The target is a transposase-associated domain-containing protein from Cucumis melo, possibly just one domain of it: MDKGWMKLRNKLSLEYRHGVTQFLEFAKFHVDAYGRLRCPCKRCLNLNWSSLEGMERHLLTIGISPYYTEWVYHGESLSYRGT

The starting binder is an antibody Fv: VH: DVQLQESGPSLVKPSQTLSLTCSVTGDSSTIFYWSWIRKFPGNRLEYMGYVGPFGFADYNPSLKSRISITRDTSKNQYYLDLNSVTTEDTATYYCANEMGEYWGQGTLVTVSA VL: DIVLTQSPATLSVTPGNSVSLSCRASQSISSYLHWYQQKSHESPRLLIKFANQLQSGIPSRFSGSGSGTDFTLSINSVETEDFGMYFCQQVYSLPFTFGGGTKLEIK

Computed backbone of the complex, before any changes:
């Protein structure tokens, strides 16, 4: 999955917004029983839990952490761990 | 292919709320952001705001406290509410996707006593 | 808000001649600019996306160029169906503002 959008400085651009949607469409299948996931925005840093709408708000207003490149809390496998 | 159609009243009185519906048909499965745009007399276009696939909306600051854009995913419909209208809100209102590839036909809304 | 200034406001042309329409942004918008055509009583029609990418189904006589603050829409050999309004829109930052338009009319 292309993650170059995570480093875009203009978080109001269509490219950034499409990247946020791509992330949320990937992550939506990994919500908890209350419809929540860890929020990877620059403020929450995967420590706070949010609804998909709350994450959309944070990712579009605060921005995603550009250092969260392996989405292990959102359904990506650790493909090179455990060797 | 995707088709958009605006619907709602063509005449609204000052101080009332303007409420419009955008109905989307066809294969819109790859389109996630939906916008409202209006065209004033004199050919000036104004971007009003958008709603995202998970319900977050953001707006033109000039409309900030009186606009609401919402969605109903079960009906594939997108809504514009503009509160406290004046004659300055008389315009043709369009819905469109974020890339501007698909536009509704437009609906003229006149604000008049 | 990013202001887009289109010039000229009106451009009269004889069919068969070529024209260029200008759009200038009040700050750099990279290449995040779209061009639209709008004929009387019709909805806007996307012509060019991201400054220079021709939209599917648009005739190749339309082209776009520029980046930063200065953008141009070119129409080679104008046809009678091309008359109408032309708008630029920046898609760099919200609100995604439009230019004031250029009216292309028959001379």
């Amino acid at each position: 999955m292309d993650k170059g959008w995570m480093k875009l400085r203009n978080k109001l651009s269509l490219e950034y917004r499409h990247g946020v949607t791509q992330f949320l469409e990937f992550a939506k299948f990994h919500v908890d029983a209350y419809g929540r996931l860890r929020c990877p925005c620059k403020r929450c840093l995967n420590l706070n839990w949010s609804s998909l709408e709350g994450m959309e708000r944070h990712l579009l207003t605060i921005g995603i952490s550009p250092y969260y490149t392996e989405w292990v809390y959102h359904g990506e496998s650790l493909s090179y761990r455990g060797t | 292919d995707v088709q958009l159609q605006e619907s709602g009243p063509s005449l609204v009185k000052p101080s009332q709320t303007l409420s419009l519906t955008c109905s989307v048909t066809g294969d819109s499965s790859t389109i996630f952001y939906w916008s409202w745009i209006r065209k004033f007399p004199g050919n000036r276009l104004e971007y009003m705001g958008y709603v995202g696939p998970f319900g977050f909306a953001d707006y033109n600051p000039s409309l900030k406290s009186r606009i609401s854009i919402t969605r109903d995913t079960s009906k594939n419909q997108y809504y514009l509410d503009l509160n406290s209208v004046t004659t300055e809100d008389t315009a043709t209102y369009y819905c469109a996707n974020e890339m501007g590839e698909y536009w509704g036909q437009g609906t003229l809304v006149t604000v008049s006593a | 808000d990013i202001v887009l200034t289109q010039s000229p406001a009106t451009l009269s042309v004889t069919p068969g001649n070529s024209v260029s329409l200008s759009c200038r942004a009040s700050q750099s918008i990279s290449s995040y600019l779209h061009w639209y055509q709008q004929k009387s009583h019709e909805s806007p029609r996307l012509l060019i996306k991201f400054a220079n990418q021709l939209q599917s189904g648009i005739p190749s006589r339309f082209s776009g160029s520029g980046s930063g603050t200065d953008f141009t829409l070119s129409i080679n050999s104008v046809e009678t169906e091309d008359f109408g309004m032309y708008f630029c829109q920046q898609v760099y930052s919200l609100p995604f503002t439009f230019g004031g338009g250029t009216k292309l009319e028959i001379k």

The site has a helical stretch around Leu14, Arg17 and Thr21, an adjoining loop bearing Asn10, Leu12 and Ser13, and another helical stretch around Glu56 and Leu60. Binder residues are marked VH or VL and numbered sequentially along each chain, not by an antibody scheme; unmarked residues are the target's. Each candidate is compared with the parent, the best design so far. All structures and binding changes here come from computation, and none is confirmed by measurement.

Q: What would you expect from VH Y33V together with VH G55E?

A: Expect weaker binding, likely. In CDR-H1, VH Tyr33 rests on Arg17 and hydrogen bonds to its backbone and to Thr21. In CDR-H2, the backbone of VH Gly55 hydrogen bonds to Glu56. Valine lacks the ring's reach, and the new glutamate may repel Glu56. The candidate has no reliable modelled pose, and either mutation could be responsible.

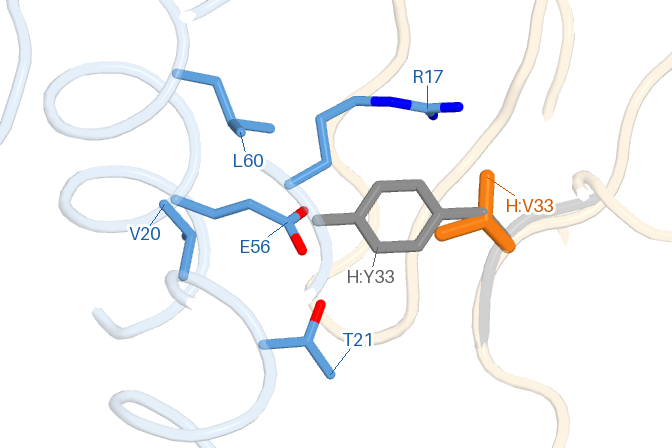
VH Y33V laid onto the parent's pose near Arg17, Thr21 and Glu56, with the old side chain gray, the new one orange and target residues blue. The close-ups each come from a single predicted structure, whose polar contacts are dashed; the description keeps to bonds found in a majority of the models.

Q: Does VH G55L confer improved recognition of the target?

A: No, predicted recognition worsens. VH Gly55 binds Glu56 through its backbone, which leucine could in principle also do, yet no dependable pose emerges. A branched, oily side chain may be poorly suited to the acidic surroundings of Glu53 and Glu56.

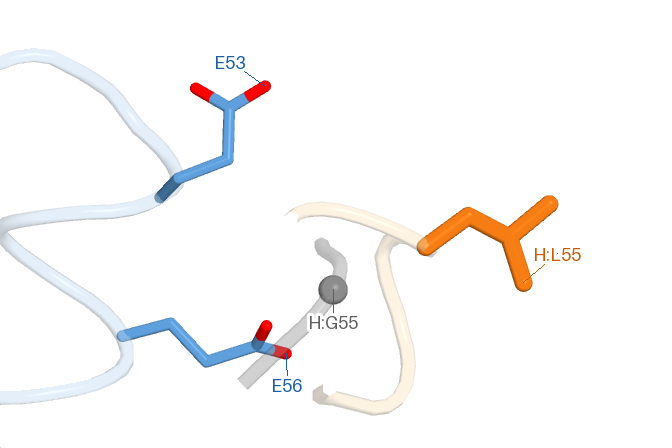
VH G55L with the target's Glu53 and Glu56.

Q: Briefly: VL Y32L plus VL S93Y, and binding?

A: The pair is predicted to impair it. VL Tyr32, in CDR-L1, lies against Ser13 and Glu15 and hydrogen bonds to the latter, which leucine's side chain cannot do. VL Ser93, in CDR-L3, touches Leu12, where tyrosine adds considerable bulk. The new arrangement is uncertain, and the two effects cannot be separated.

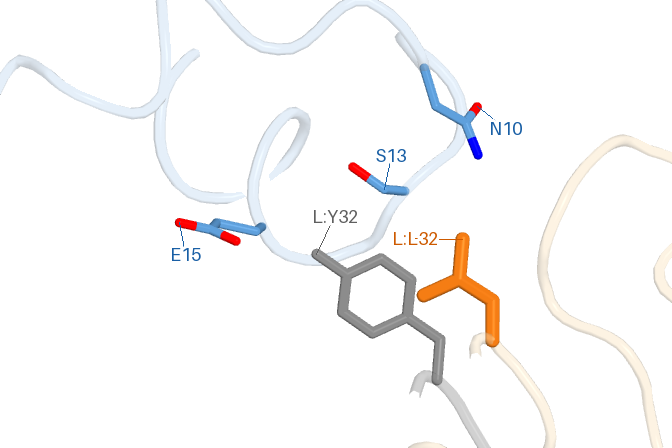
VL Y32L with the target's Asn10, Ser13 and Glu15.

Q: Should I prioritize VL Y92S with VL S93T when choosing which binders to make?

A: No, deprioritize it; predicted binding falls. VL Tyr92 packs against Asn10 and hydrogen bonds to it through its own backbone. Serine removes the ring, while threonine adds a branch where VL Ser93 meets Leu12. Either might unsettle CDR-L3, but the modelled complex is too uncertain to say which.

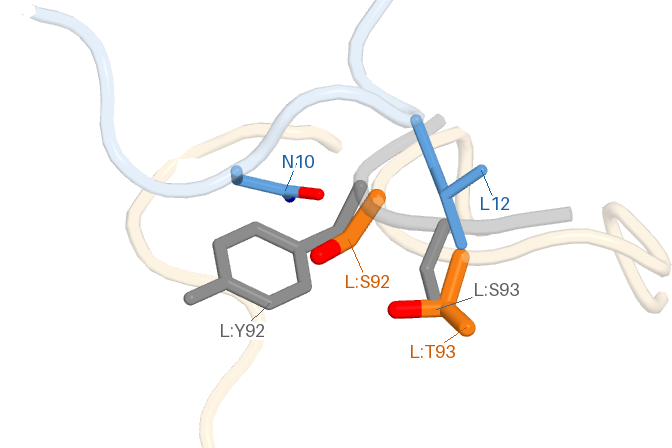
VL Y92S and S93T laid onto the parent's pose beside Asn10 and Leu12.

Q: What would you expect if VL Y32T were applied alone?

A: Expect binding to weaken. Threonine keeps a hydroxyl, but on a much shorter side chain than that of VL Tyr32. It probably cannot reproduce the packing on Ser13 and Glu15 or the hydrogen bond to Glu15, and the candidate finds no convincing pose.

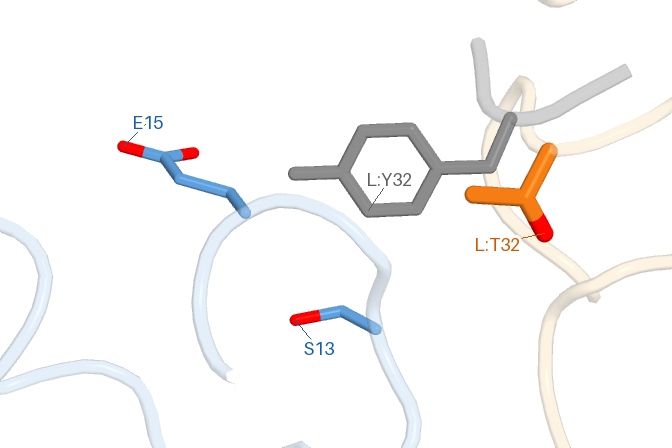
VL Y32T with the target's Ser13 and Glu15.

Q: Does VH F32H improve recognition?

A: No; predicted recognition is essentially unaffected. VH Phe32, in CDR-H1, lies on Thr21 and Glu25, whereas the smaller, more polar histidine keeps only Thr21. This suggests that the contact with Glu25 contributes little. The parent stays.

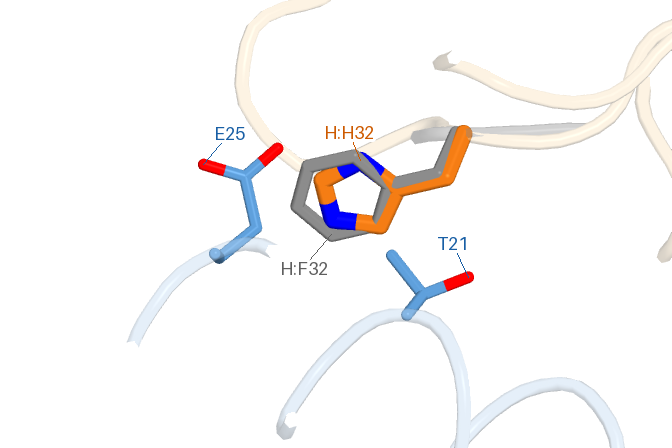
VH F32H with the target's Thr21 and Glu25.

Q: Briefly: VH F32P plus VL Y92V, and binding?

A: They impair it, in the prediction. Proline replaces the ring lying on Thr21 and Glu25 and constrains the CDR-H1 backbone. Valine replaces the ring against Asn10. No trustworthy pose results. Both candidates that remove VL Tyr92 fare worse, but each carries another mutation, so that ring's importance remains unproven.

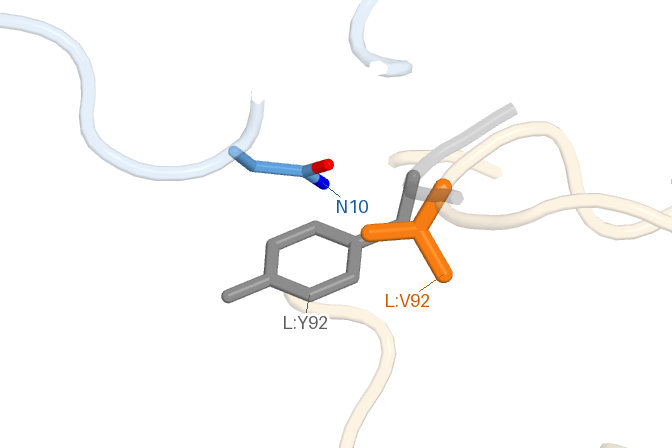
VL Y92V with the target's Asn10.

Q: Should I prioritize VH G52F?

A: No, set it aside; computed binding falls. VH Gly52, in CDR-H2, only grazes Glu56. Phenylalanine brings a large ring into a space bordered by Arg17, Thr21 and Leu60, where VH Tyr33 already sits close by. Crowding is plausible, although there is no settled pose to confirm it.

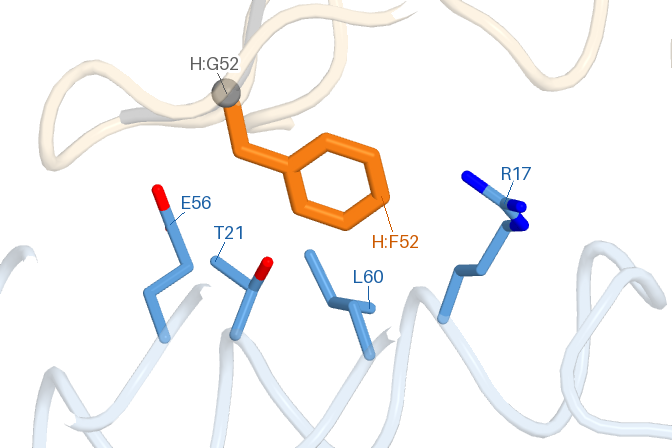
VH G52F with the target's Arg17, Thr21, Glu56 and Leu60.

Q: What would you expect from VH E98S combined with VL Y32R?

A: Expect weaker binding, probably. VH Glu98, in CDR-H3, packs against Leu14 and His18 and hydrogen bonds to His18; serine is likely too short for that. Arginine might pair with Glu15, but it gives up the flat ring of VL Tyr32. The binder cannot be placed with confidence, and neither mutation can be singled out.

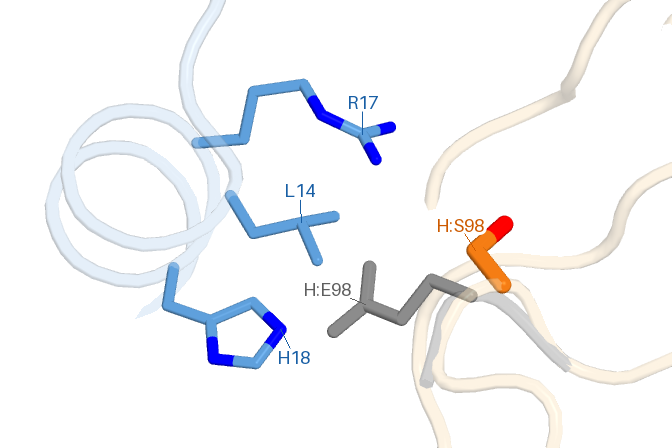
VH E98S laid onto the parent's pose near Leu14, Arg17 and His18.

Q: Does VH G52A confer improved recognition?

A: Yes, predicted recognition improves greatly. Where VH Gly52 hardly reaches Glu56, alanine's methyl group packs against it. The methyl probably fills a small gap without the crowding suspected for phenylalanine, and it may also steady CDR-H2, since alanine is less flexible than glycine. This candidate becomes the parent.

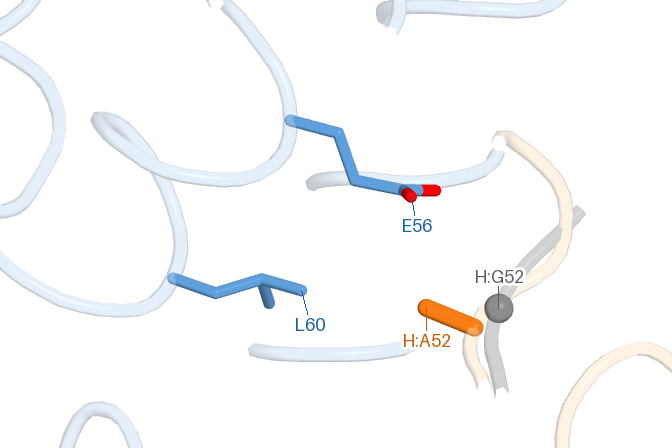
VH G52A with the target's Glu56 and Leu60.

Q: Briefly: VH Y33F and binding?

A: No real effect is predicted. Removing the hydroxyl of VH Tyr33 costs the hydrogen bonds to Thr21 and the Arg17 backbone, but the ring stays on Arg17 and now meets Leu60. Either the nonpolar contact compensates, or those bonds are worth little. The mutation is not kept at this point.

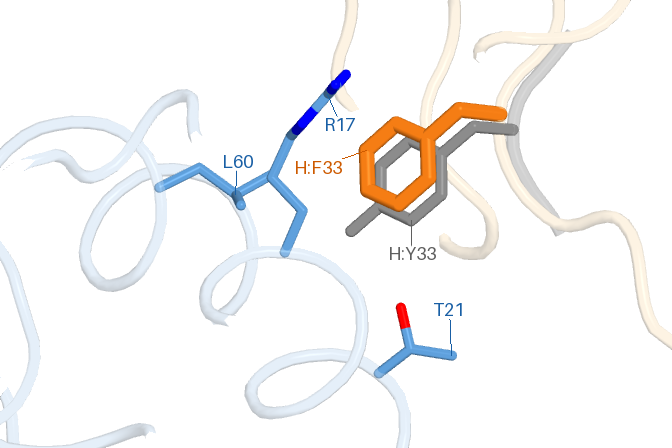
VH Y33F with the target's Arg17, Thr21 and Leu60.

Q: Should I prioritize VH Y33L with VL F50D?

A: No; binding is predicted to fall. VH Leu33 still touches Arg17, but loses tyrosine's hydrogen bonds without gaining phenylalanine's contact with Leu60. In CDR-L2, VL Phe50 packs against Leu14, whereas aspartate makes no lasting contact. A charged group is a poor partner for leucine, so uncovering Leu14 may matter, though either mutation could contribute.

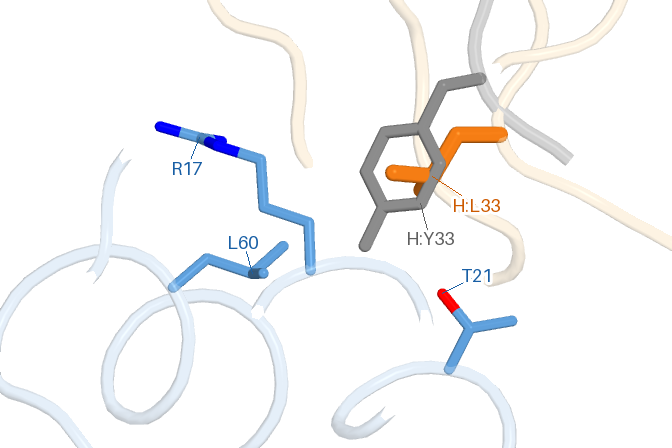
VH Y33L with the target's Arg17, Thr21 and Leu60.

Q: What would you expect from VH Y33M together with VH A52F?

A: Expect roughly unchanged binding. VH Met33 touches Thr21 and gives up tyrosine's hold on Arg17. VH Phe52 extends beyond alanine's contact with Glu56 to reach Arg17, Thr21 and Leu60. Among other shifts, Arg17 trades a salt bridge with VH Glu98 for one with VH Asp58.

Phenylalanine at VH 52 is thus tolerated here, unlike earlier, perhaps because flexible methionine makes room. The two positions may share space for one ring. The parent stays.

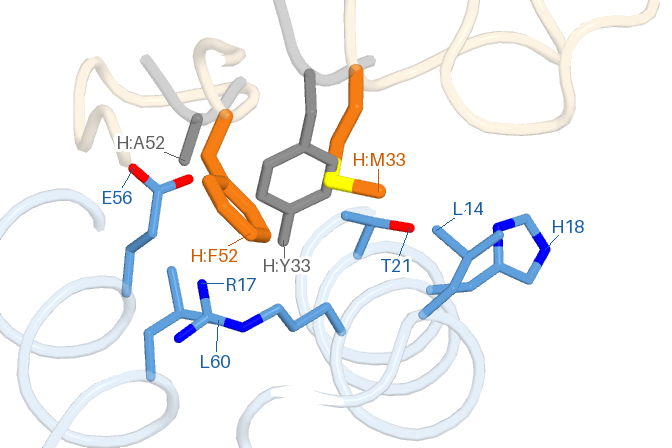
VH Y33M and A52F with target residues including Arg17, Thr21, Glu56 and Leu60.

Q: Does VL Y32D with VL L94D improve recognition?

A: Yes, predicted recognition improves. In CDR-L3, VL Leu94 only brushes Leu12. Aspartate there packs against Leu12, forms a backbone-to-backbone hydrogen bond with it and makes a salt bridge to Arg17, which loses its bridge to VH Glu98. VL Tyr32, which in this parent rests only on Ser13, gives way to an aspartate that scarcely reaches it. Elsewhere, VH Met99 gains contact with His18 and VH Phe54 with Glu53.

The new contacts point to VL Asp94 as the likelier source of the gain, but neither mutation is tried alone. Both pass into the new parent.

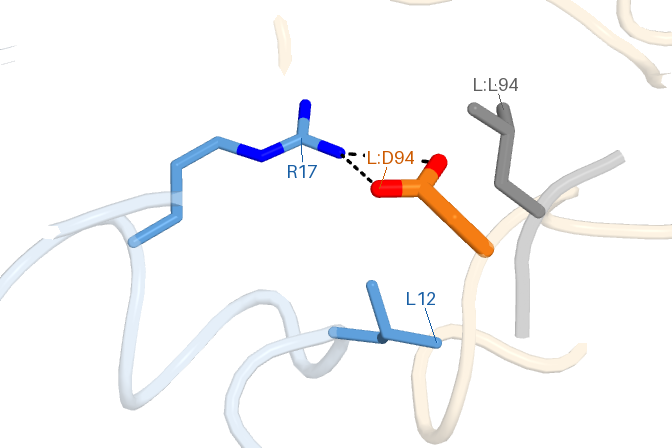
VL L94D with the target's Leu12 and Arg17.

Q: Briefly: VH F32Q plus VH Y33F, and binding?

A: They improve it greatly, by prediction. VH Gln32 makes no persistent contact, giving up phenylalanine's place on Thr21 and Glu25, and neighboring VH Ile31 now packs against Thr21, Leu24 and Glu25. VH Phe33 drops tyrosine's hydrogen bonds, stays on Arg17 and Thr21, and adds Leu60. VH Glu98 loses touch with His18.

CDR-H1 seems to resettle with a better nonpolar fit. VH Y33F alone is neutral in an earlier parent, so the gain may depend on glutamine, the pairing or the changed VL. Both mutations are carried forward.

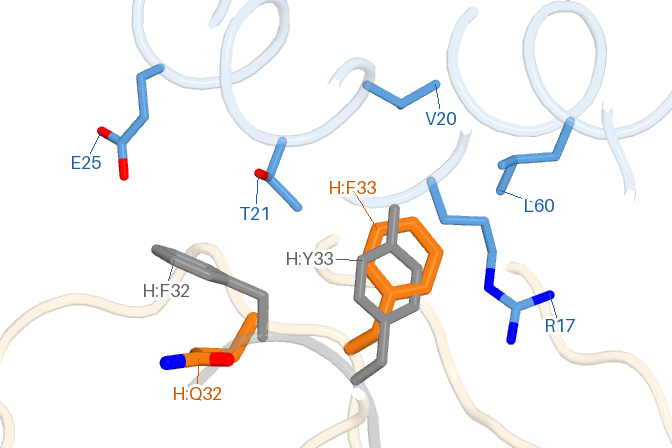
VH F32Q and Y33F with target residues including Arg17, Thr21, Glu25 and Leu60.

Q: Should I prioritize VL F96Y?

A: No particular reason; predicted binding is about the same. VL Phe96, in CDR-L3, lies against Ser13, Leu14 and Arg17. Tyrosine packs on Leu12, Leu14 and Arg17, and adds hydrogen bonds to Arg17 and the backbone of Leu12, Ser13 and Leu14. These may only repay the cost of taking the polar groups out of water. The parent keeps phenylalanine.

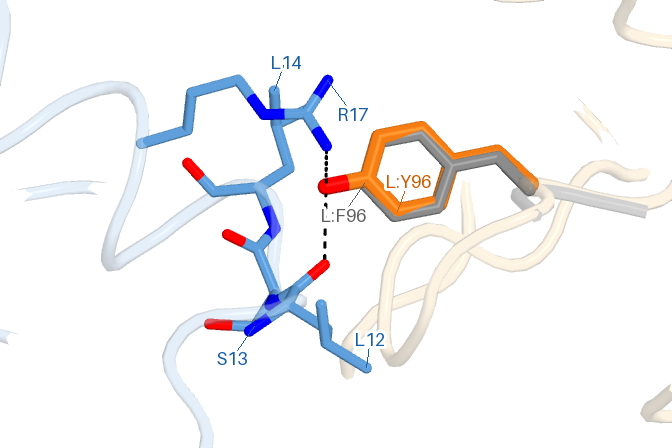
VL F96Y with the target's Leu12, Ser13, Leu14 and Arg17.

Q: What would you expect if VH G55R were applied?

A: Expect little change in binding. Arginine preserves the backbone hydrogen bond from VH Gly55 to Glu56 but forms no salt bridge with the nearby glutamates. Glycine is therefore not essential here. A long, charged side chain may suit these surroundings better than leucine, although the parents also differ. The mutation is not adopted.

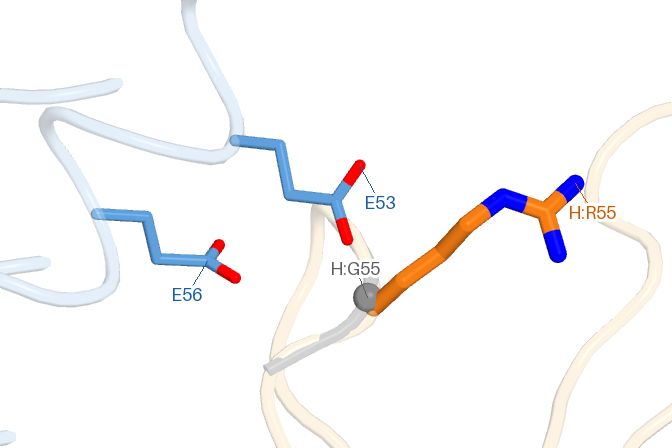
VH G55R with the target's Glu53 and Glu56.

Q: Does VH E98R confer improved recognition?

A: No, predicted recognition worsens sharply. VH Glu98 now packs only against Leu14, yet replacing it leaves no credible pose. Arginine is longer and reverses the charge near Arg17, so repulsion and crowding are both plausible causes.

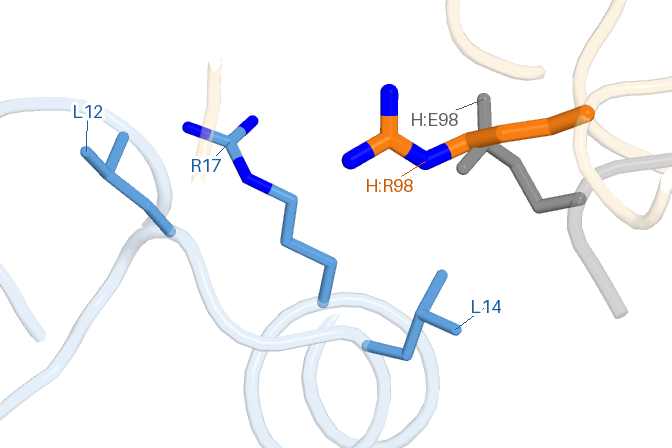
VH E98R with the target's Leu12, Leu14 and Arg17.

The best design overall carries VH F32Q, Y33F and G52A with VL Y32D and L94D. Its modelled interface is confident, and it is predicted to bind far better than the start: VH: DVQLQESGPSLVKPSQTLSLTCSVTGDSSTIQFWSWIRKFPGNRLEYMGYVAPFGFADYNPSLKSRISITRDTSKNQYYLDLNSVTTEDTATYYCANEMGEYWGQGTLVTVSA VL: DIVLTQSPATLSVTPGNSVSLSCRASQSISSDLHWYQQKSHESPRLLIKFANQLQSGIPSRFSGSGSGTDFTLSINSVETEDFGMYFCQQVYSDPFTFGGGTKLEIK

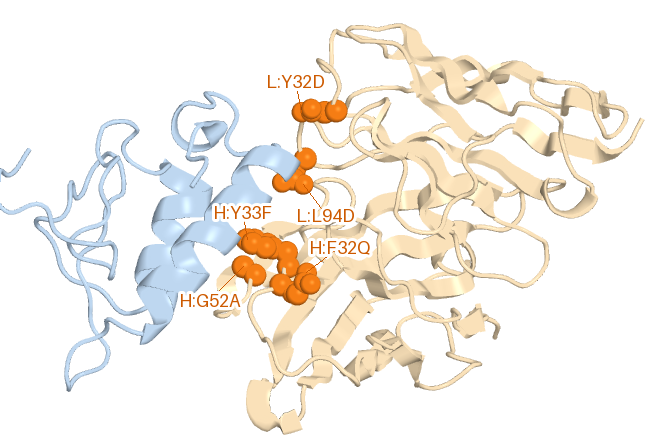
The whole final complex, with the target pale blue, the binder pale orange and side chains that differ from the start shown as orange spheres.

The predictions favor a binder that surrounds Arg17 with aromatic rings, at VH Phe33, VH Tyr50 and VL Phe96, and offers it polar partners, at VL Asp94 and the framework residue VH Tyr47. Leu14 takes largely nonpolar cover from VH Met99, VL Phe50, VL Val91 and VL Phe96. VH Ile31 supplies similar cover over Thr21 and Leu24, so VH 32 need not touch the target.

At Glu56, the favored arrangement is a small alanine at VH 52, with backbone hydrogen bonds from VH Phe54, Gly55 and Phe56. The flanking rings reach Leu24, Leu52 and Leu60. Backbone bonds from VL Val91, Tyr92 and Asp94 likewise hold Leu14, Asn10 and Leu12. VL Asp32 lies near the like charge of Glu15, so it may be tolerated rather than helpful.

The predictions argue against arginine at VH 98, a ring at VH 52 alongside VH Tyr33 and, in the starting design, leucine at VH 55 or threonine at VL 32. They also caution against counting on extra hydrogen bonds, since close packing and suitable charge appear to matter more on this surface.